Target, a bacterial DUF1801 domain-containing protein: MTTDAVAALLEDIRVLGENQHQLVQTVRMHLCHLFPAIKEEVKYGGIVFSQDGPFCGVYAYTQHVSVELSQGAKIRDAWGFLQGSGQFRRHLKLRCMADVAQQHLDDYLLLAYQATKH

Starting nanobody, numbered sequentially rather than by an antibody scheme: QVQLQESGGGLVQAGGSLRLSCAASGRTSSIGAMGWFRQAPGKEREFVAAISRSGRITKYVDSVKGRFTISRDNSKNTVYLEMNSLKPEDTAVYYCGALLIGTTNPKRASEYAYWGQGTQVTVSS

Here is the predicted structure of the unmutated complex.
Amino acid sequence: MTTDAVAALLEDIRVLGENQHQLVQTVRMHLCHLFPAIKEEVKYGGIVFSQDGPFCGVYAYTQHVSVELSQGAKIRDAWGFLQGSGQFRRHLKLRCMADVAQQHLDDYLLLAYQATKH
Amino acid sequence: QVQLQESGGGLVQAGGSLRLSCAASGRTSSIGAMGWFRQAPGKEREFVAAISRSGRITKYVDSVKGRFTISRDNSKNTVYLEMNSLKPEDTAVYYCGALLIGTTNPKRASEYAYWGQGTQVTVSS
């Protein structure tokens, strides 16, 4: 499941912050649960997730973790947590563990996958 | 196992600079983040700076930000601490430490698996 490159990136994230490390690991666990055959690879300083093509990524920053949704602009944003203004991409900002449930991460991950199928 | 050897300490006037080195040998593939700590007489060993295994992520204690730079050269298994604008309160024995891969908190001395012998830095007025 975890490649050498992903493991190396996680070691960097530990130094960045324990909160960011926890959040990244939690996002990875949710994705593996929702999509058991999902693939991970390190790109652009984060982890890109693919099933039948890439559909999201997770990126750790100094004050938050961003979950980027490749076709997020296609998602009808019922809860209003999507950020970004580009043509295709949207993202969630997770600052603490409570945000995982409060921002409906699992729902957005499922929608993000579906958005790449249209 | 892993051996760490510090060098580069010495006596310097306030405002001066020193560059500390920490060479790692042995089973270096098991090393994750590395850090610098310092200990003044009668005080606990305190965190100064840490650098991730890749060298891309660094942390500093607030009192040294903007004055000290940590870096590493993985081809030489060596970590550096460039110390500029030194102050008398920087006087201490500086210790290099290594965390094993998977260890969680680079600011906590008790998490470090290996330590060097220390190098004295003395900053005079």
């Amino acid at each position: 499941m975890t490649t050498d490159a992903v493991a190396a990136l996680l070691e960097d994230i530990r130094v960045l912050g324990e909160n960011q490390h926890q959040l990244v690991q939690t996002v990875r666990m949710h994705l593996c649960h929702l999509f058991p055959a999902i693939k991970e690879e390190v790109k652009y300083g984060g982890i890109v997730f693919s099933q039948d093509g890439p559909f999201c990524g997770v990126y750790a920053y100094t004050q938050h973790v961003s979950v980027e949704l490749s076709q997020g602009a296609k998602i009808r944003d019922a809860w209003g947590f999507l950020q970004g203004s580009g043509q295709f991409r949207r993202h969630l900002k997770l600052r603490c563990m409570a945000d995982v449930a409060q921002q409906h991460l699992d729902d957005y991950l499922l929608l993000a996958y579906q958005a790449t199928k249209h | 196992q892993v051996q760490l050897q510090e060098s580069g300490g010495g006596l310097v006037q306030a405002g001066g600079s020193l560059r500390l080195s920490c060479a790692a040998s042995g089973r270096t593939s098991s090393i994750g983040a590395m850090g610098w700590f310092r200990q003044a007489p009668g005080k606990e060993r305190e965190f100064v700076a840490a650098i991730s295994r890749s060298g891309r992520i660094t942390k500093y204690v607030d009192s040294v930000k903007g004055r000290f730079t940590i870096s590493r050269d993985n081809s030489k298994n060596t970590v550096y601490l460039e110390m500029n604008s030194l102050k008398p309160e920087d006087t201490a024995v500086y210790y290099c430490g290594a965390l094993l891969i998977g260890t969680t908190n680079p600011k906590r001395a008790s998490e470090y698996a290996y330590w060097g012998q220390g190098t004295q830095v003395t900053v005079s007025s």

The site is a mostly helical stretch of the target from Ala5 to Glu18, plus Val42 on a strand. All structures and binding changes here are computed, not measured. Each variant makes replacements in the current lead, initially the starting nanobody, which has no reliably modelled position on the target.

Ser54 in CDR2 has no dependable contacts. Is the target predicted to be bound less tightly after p.Ser54Thr?

Yes, less tightly. Threonine adds a methyl group, but the pose stays uncertain, leaving the loss unexplained.

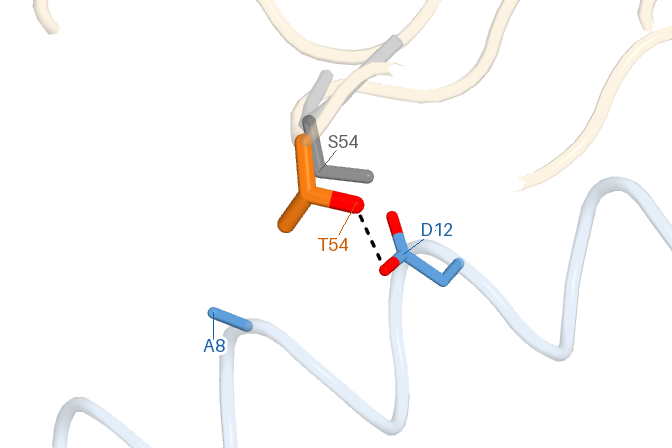
p.Ser54Thr with target Ala8 and Asp12; close-ups show old side chains gray, new ones orange and target residues blue. The close-ups each come from a single predicted structure, whose polar contacts are dashed; a bond that most other predictions lack is treated as absent in the text.

Ser52 in CDR2 also lacks known partners. How does p.Ser52Phe affect predicted binding?

Unfavourably: binding suffers. The aromatic ring brings no settled pose from which to read a cause.

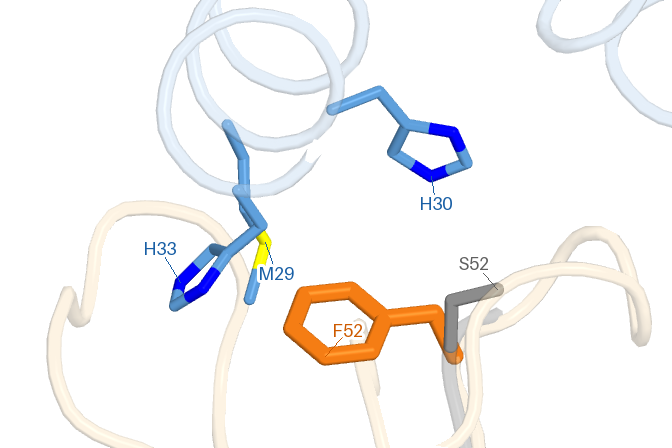
p.Ser52Phe with target Met29, His30 and His33, the old binder overlaid on the new pose.

Ile57 in CDR2 has no established contacts. Is p.Ile57Asn modelled as a stronger or weaker binder than the current lead?

A weaker one. Placement remains unclear, though trading a hydrophobic side chain for an amide may remove useful packing surface.

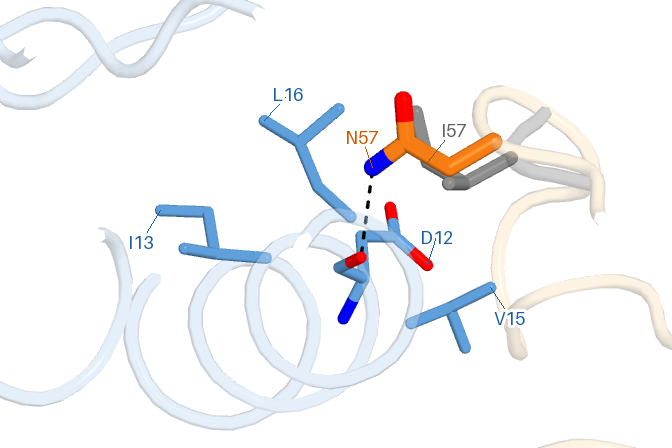
p.Ile57Asn with target Asp12, Ile13, Val15 and Leu16.

Ser52 still has no defined partner. Is p.Ser52Tyr a predicted gain, loss or neutral change?

A loss. Like phenylalanine, tyrosine yields no trustworthy pose; both rings may be too bulky.

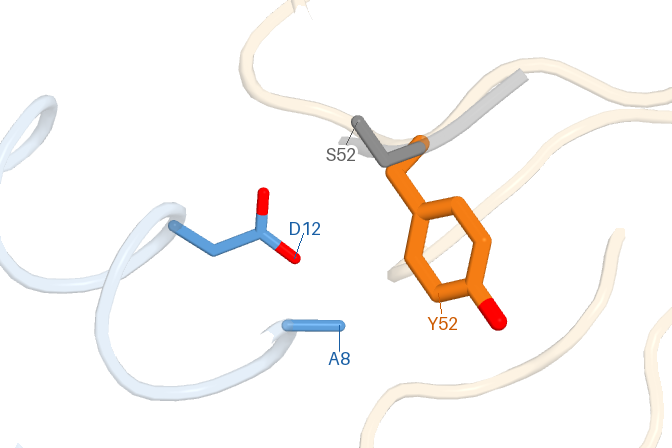
p.Ser52Tyr with target Ala8 and Asp12, the old binder overlaid on the new pose.

Lys59 in CDR2 has no reliable contacts. Is the target predicted to be bound less tightly after p.Lys59Met?

No, far more tightly, and this variant becomes the current lead. A defined pose emerges, with Met59 against target Val15. Methionine offers similar reach without lysine's charge, which probably suits this hydrophobic spot.

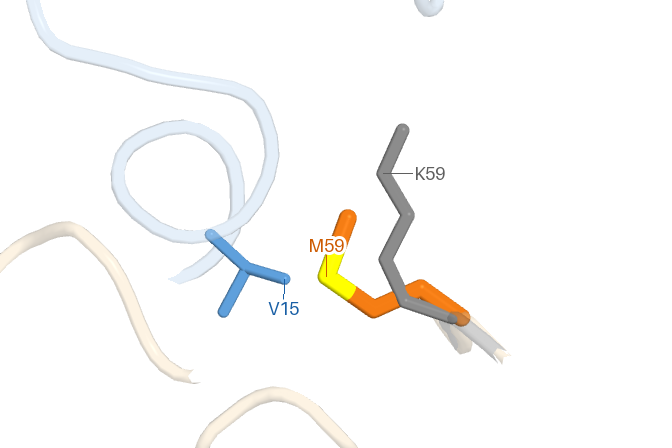
p.Lys59Met with target Val15, the old binder overlaid on the new pose.

Gly102 in CDR3 hydrogen-bonds through its backbone to target Glu11. What does p.Gly102Met do to predicted binding?

Binding suffers greatly, and the pose becomes uncertain. Such a close backbone approach may need glycine's small size or flexibility.

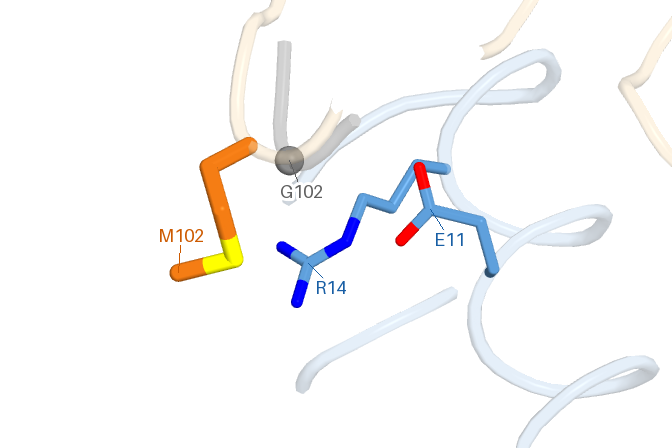
p.Gly102Met with target Glu11 and Arg14, the variant overlaid on the earlier pose.

Ser52 now hydrogen-bonds to target Asp12 and lies against both it and Val15. Is p.Ser52Thr expected to bind more strongly or more weakly than the current lead?

Far more weakly, with no reliable placement. Threonine keeps the hydroxyl, so even one extra methyl group seems to crowd this position.

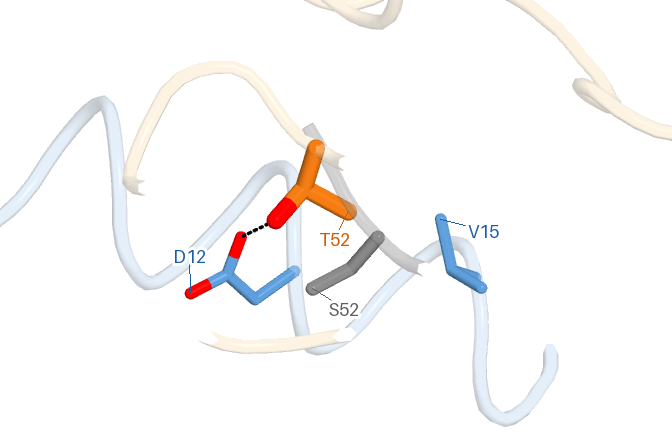
p.Ser52Thr with target Asp12 and Val15.

Thr104 in CDR3 rests against target Arg14. Does p.Thr104Ser count as a predicted gain, loss or neutral change?

A gain, and it is carried forward. Ser104 contacts target Glu18 instead and hydrogen-bonds to it. Shedding the methyl may free the hydroxyl to turn toward the carboxylate.

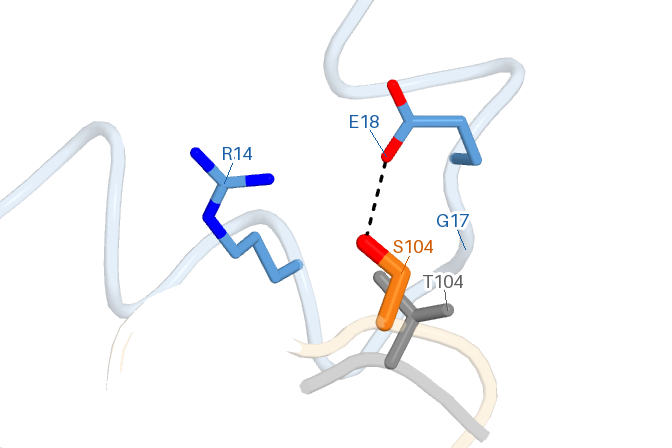
p.Thr104Ser with target Arg14, Gly17 and Glu18.

Arg56 in CDR2 lies against target Leu9 and Asp12, forming a salt bridge with the latter. Is the target predicted to be held less tightly after p.Arg56Asn?

Yes, much less tightly. Asn56 only grazes target Asp12. Short and neutral, it can supply neither the charge pairing nor the reach to Leu9, which likely explains the drop.

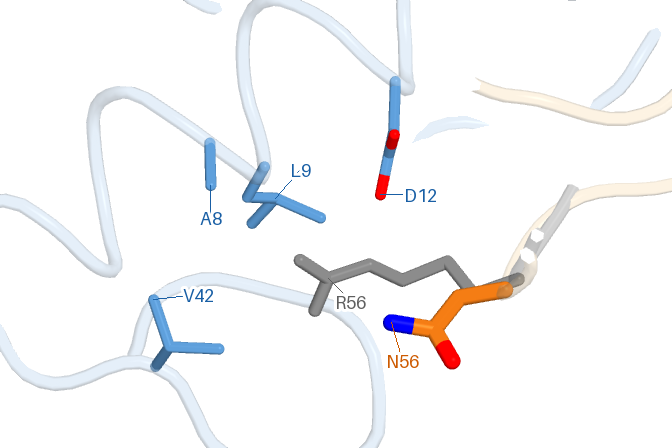
p.Arg56Asn with target Ala8, Leu9, Asp12 and Val42.

Ile101 in CDR3 packs against target Glu11. What is the predicted effect of p.Ile101Leu on binding?

It is unfavourable. Leu101 meets the same target residue, so the contacts offer no explanation; isoleucine's branching may simply fit the loop better.

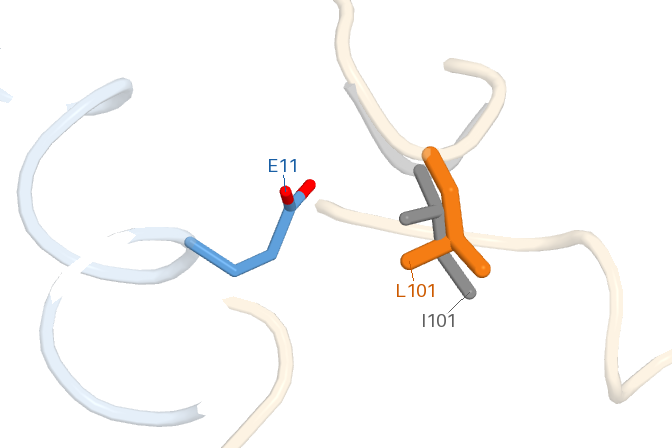
p.Ile101Leu with target Glu11.

Ser54 now hydrogen-bonds to target Asp12 through backbone and side chain. In CDR3, Asn105 brushes target Arg14 and Pro106 sits against target Val15. Is p.Ser54Thr + p.Asn105Gly + p.Pro106Val modelled as stronger or weaker than the current lead?

Stronger, and all three replacements are kept. Thr54 preserves the hydrogen bonding and adds packing against target Asp12, Gly105 makes no lasting contact, and Val106 still meets target Val15. A snugger CDR2 or a more pliable CDR3 could be responsible. No single replacement can be credited, especially as p.Ser54Thr alone did worse in the starting nanobody.

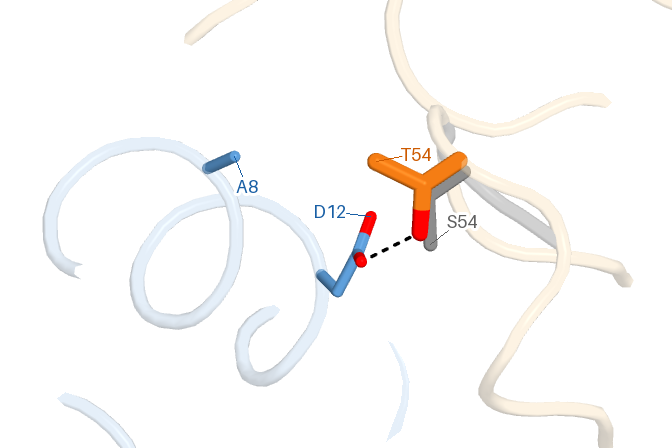
p.Ser54Thr with target Ala8 and Asp12.

Ser52 hydrogen-bonds to target Asp12 and touches Val15; Ile57 covers target Asp12, Ile13, Val15 and Leu16; and Thr103 in CDR3 skims target Arg14. Is p.Ser52His + p.Ile57Leu + p.Thr103Tyr a predicted gain, loss or neutral change?

A large loss, leaving no dependable pose. Histidine is a suspect, since every larger residue tried at 52 has fared worse, but the other replacements may contribute.

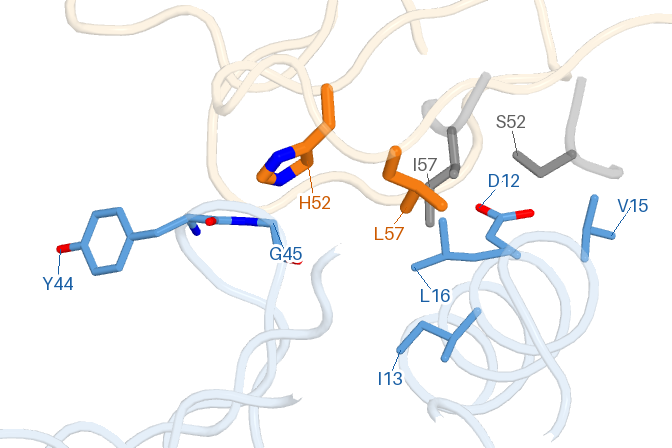
p.Ile57Leu and p.Ser52His with target Asp12, Ile13, Val15, Leu16, Tyr44 and Gly45.

Gly32 in CDR1 makes only glancing contact with target Glu11. Is the target predicted to be bound less tightly after p.Gly32Asp?

Yes, far less tightly, and the model cannot place the nanobody with confidence. A carboxylate near target Glu11 may be repelled, or any side chain may disturb the loop.

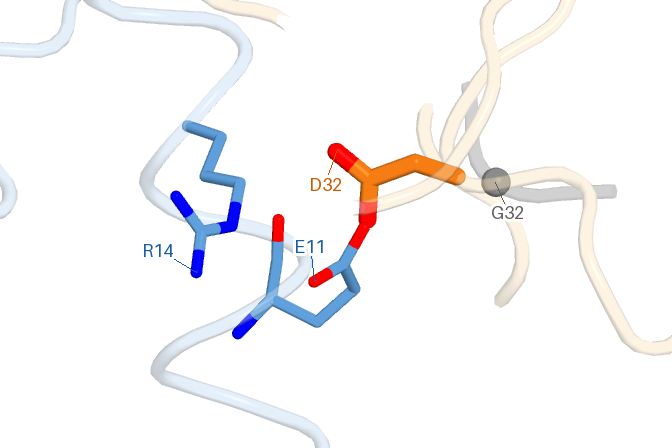
p.Gly32Asp with target Glu11 and Arg14, the variant overlaid on the earlier pose.

Gly32 grazes target Glu11, Ile101 packs against it, and Ser104 hydrogen-bonds to target Glu18. How does p.Gly32Pro + p.Ile101Asp + p.Ser104Tyr affect predicted binding?

Very unfavourably, and the pose is unresolved. Proline restricts the backbone, aspartate brings like charge toward target Glu11, and tyrosine puts a ring where a small hydroxyl served. Any of these could be the cause.

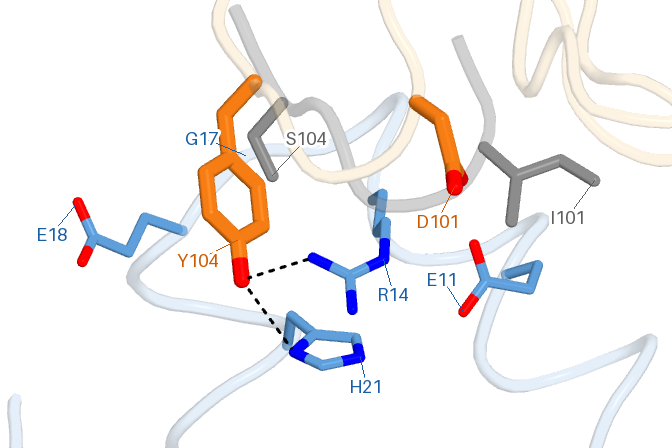
p.Ser104Tyr and p.Ile101Asp with target Glu11, Arg14, Gly17, Glu18 and His21.

The backbone of Gly102 now hydrogen-bonds to both target Glu11 and Arg14. Is p.Gly102Leu expected to be a stronger or weaker binder than the current lead?

A much weaker one. Leu102 keeps the bond to target Glu11 but merely leans on Arg14. As with methionine, a bulky side chain seems to hinder the backbone's close approach.

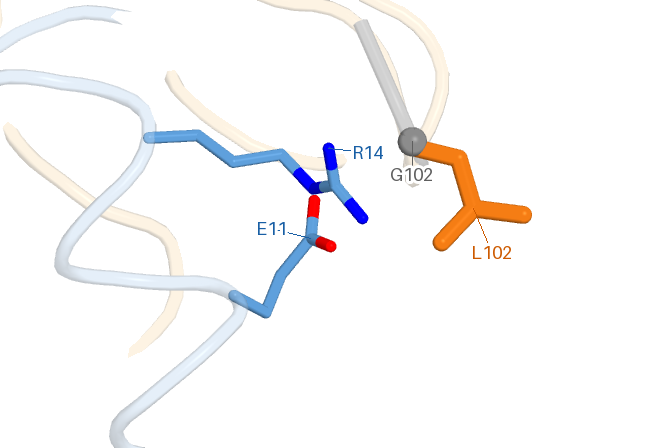
p.Gly102Leu with target Glu11 and Arg14.

Ser52 and Arg56 engage target Asp12 by hydrogen bond and salt bridge, while Ser104 bonds to target Glu18. Is p.Ser52Thr + p.Arg56Ala + p.Ser104Asn a predicted gain, loss or neutral change?

A large loss, with no credible pose. Threonine at 52 was already costly alone, and alanine cannot form the salt bridge, so both probably matter. Asparagine's share is unknown.

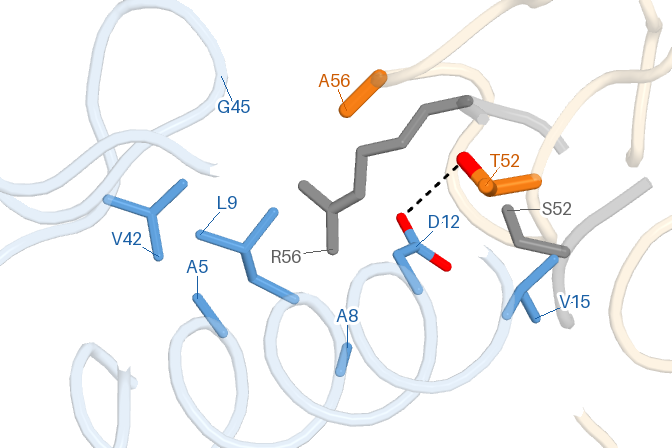
p.Arg56Ala and p.Ser52Thr with target Ala8, Leu9, Asp12 and Val15.

Ser29 in CDR1 has no steady partner. Arg53 in CDR2 lies against target Glu11 and hydrogen-bonds through its backbone to Asp12, while Ile57 covers target Asp12, Ile13, Val15 and Leu16. Is the target predicted to be held less tightly after p.Ser29Leu + p.Arg53Lys + p.Ile57Val?

Yes, much less tightly. Neither Leu29 nor Lys53 makes lasting contact, and the shorter Val57 misses target Ile13. Elsewhere, Thr54 loses its backbone bond to target Asp12, Arg56 leaves target Leu9, and Met59 leaves target Val15. Ser104 gains a hydrogen bond to target Arg14 and Arg108 a salt bridge with target Glu18, but these apparently cannot offset a loosened CDR2. Which replacement is responsible is unclear.

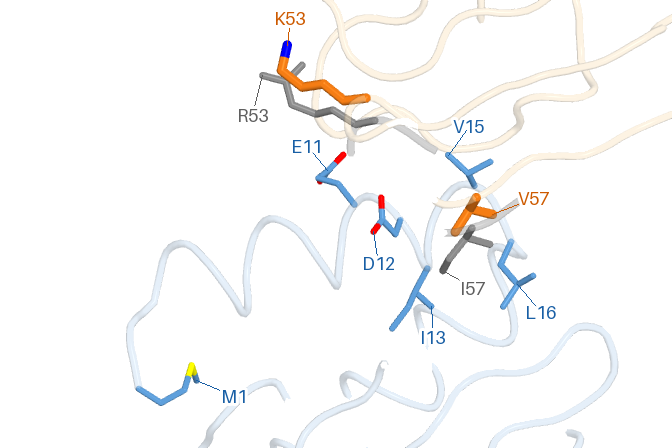
p.Ile57Val and p.Arg53Lys with target Glu11, Asp12, Ile13, Val15 and Leu16.

The best design overall carries p.Ser54Thr + p.Lys59Met + p.Thr104Ser + p.Asn105Gly + p.Pro106Val. It has a confidently modelled interface and is predicted to bind far better than the starting nanobody.

Its sequence is: QVQLQESGGGLVQAGGSLRLSCAASGRTSSIGAMGWFRQAPGKEREFVAAISRTGRITMYVDSVKGRFTISRDNSKNTVYLEMNSLKPEDTAVYYCGALLIGTSGVKRASEYAYWGQGTQVTVSS

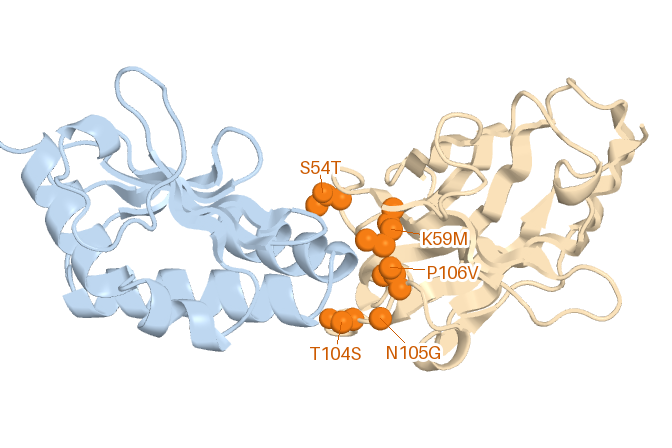
The whole final complex, target pale blue and nanobody pale orange, with side chains that differ from the start as orange spheres.

The predictions favour a binder that surrounds target Asp12 with CDR2: a small serine at 52, the backbone of Arg53, a hydroxyl at 54, and a long, positive arginine at 56 that also reaches target Leu9. Around target Val15 they favour hydrophobic side chains, with Ile57 extending to Ile13 and Leu16, Met59 also meeting Leu16, and Val106 joining from CDR3. They further favour Ile101 against target Glu11, glycine at 102 for backbone bonds to target Glu11 and Arg14, and serine at 104 for target Glu18. They disfavour added bulk at 52 or 102, loss of arginine at 56, lysine at 59 and aspartate at 32, and even the conservative exchange of Ile101 for leucine carries a predicted cost.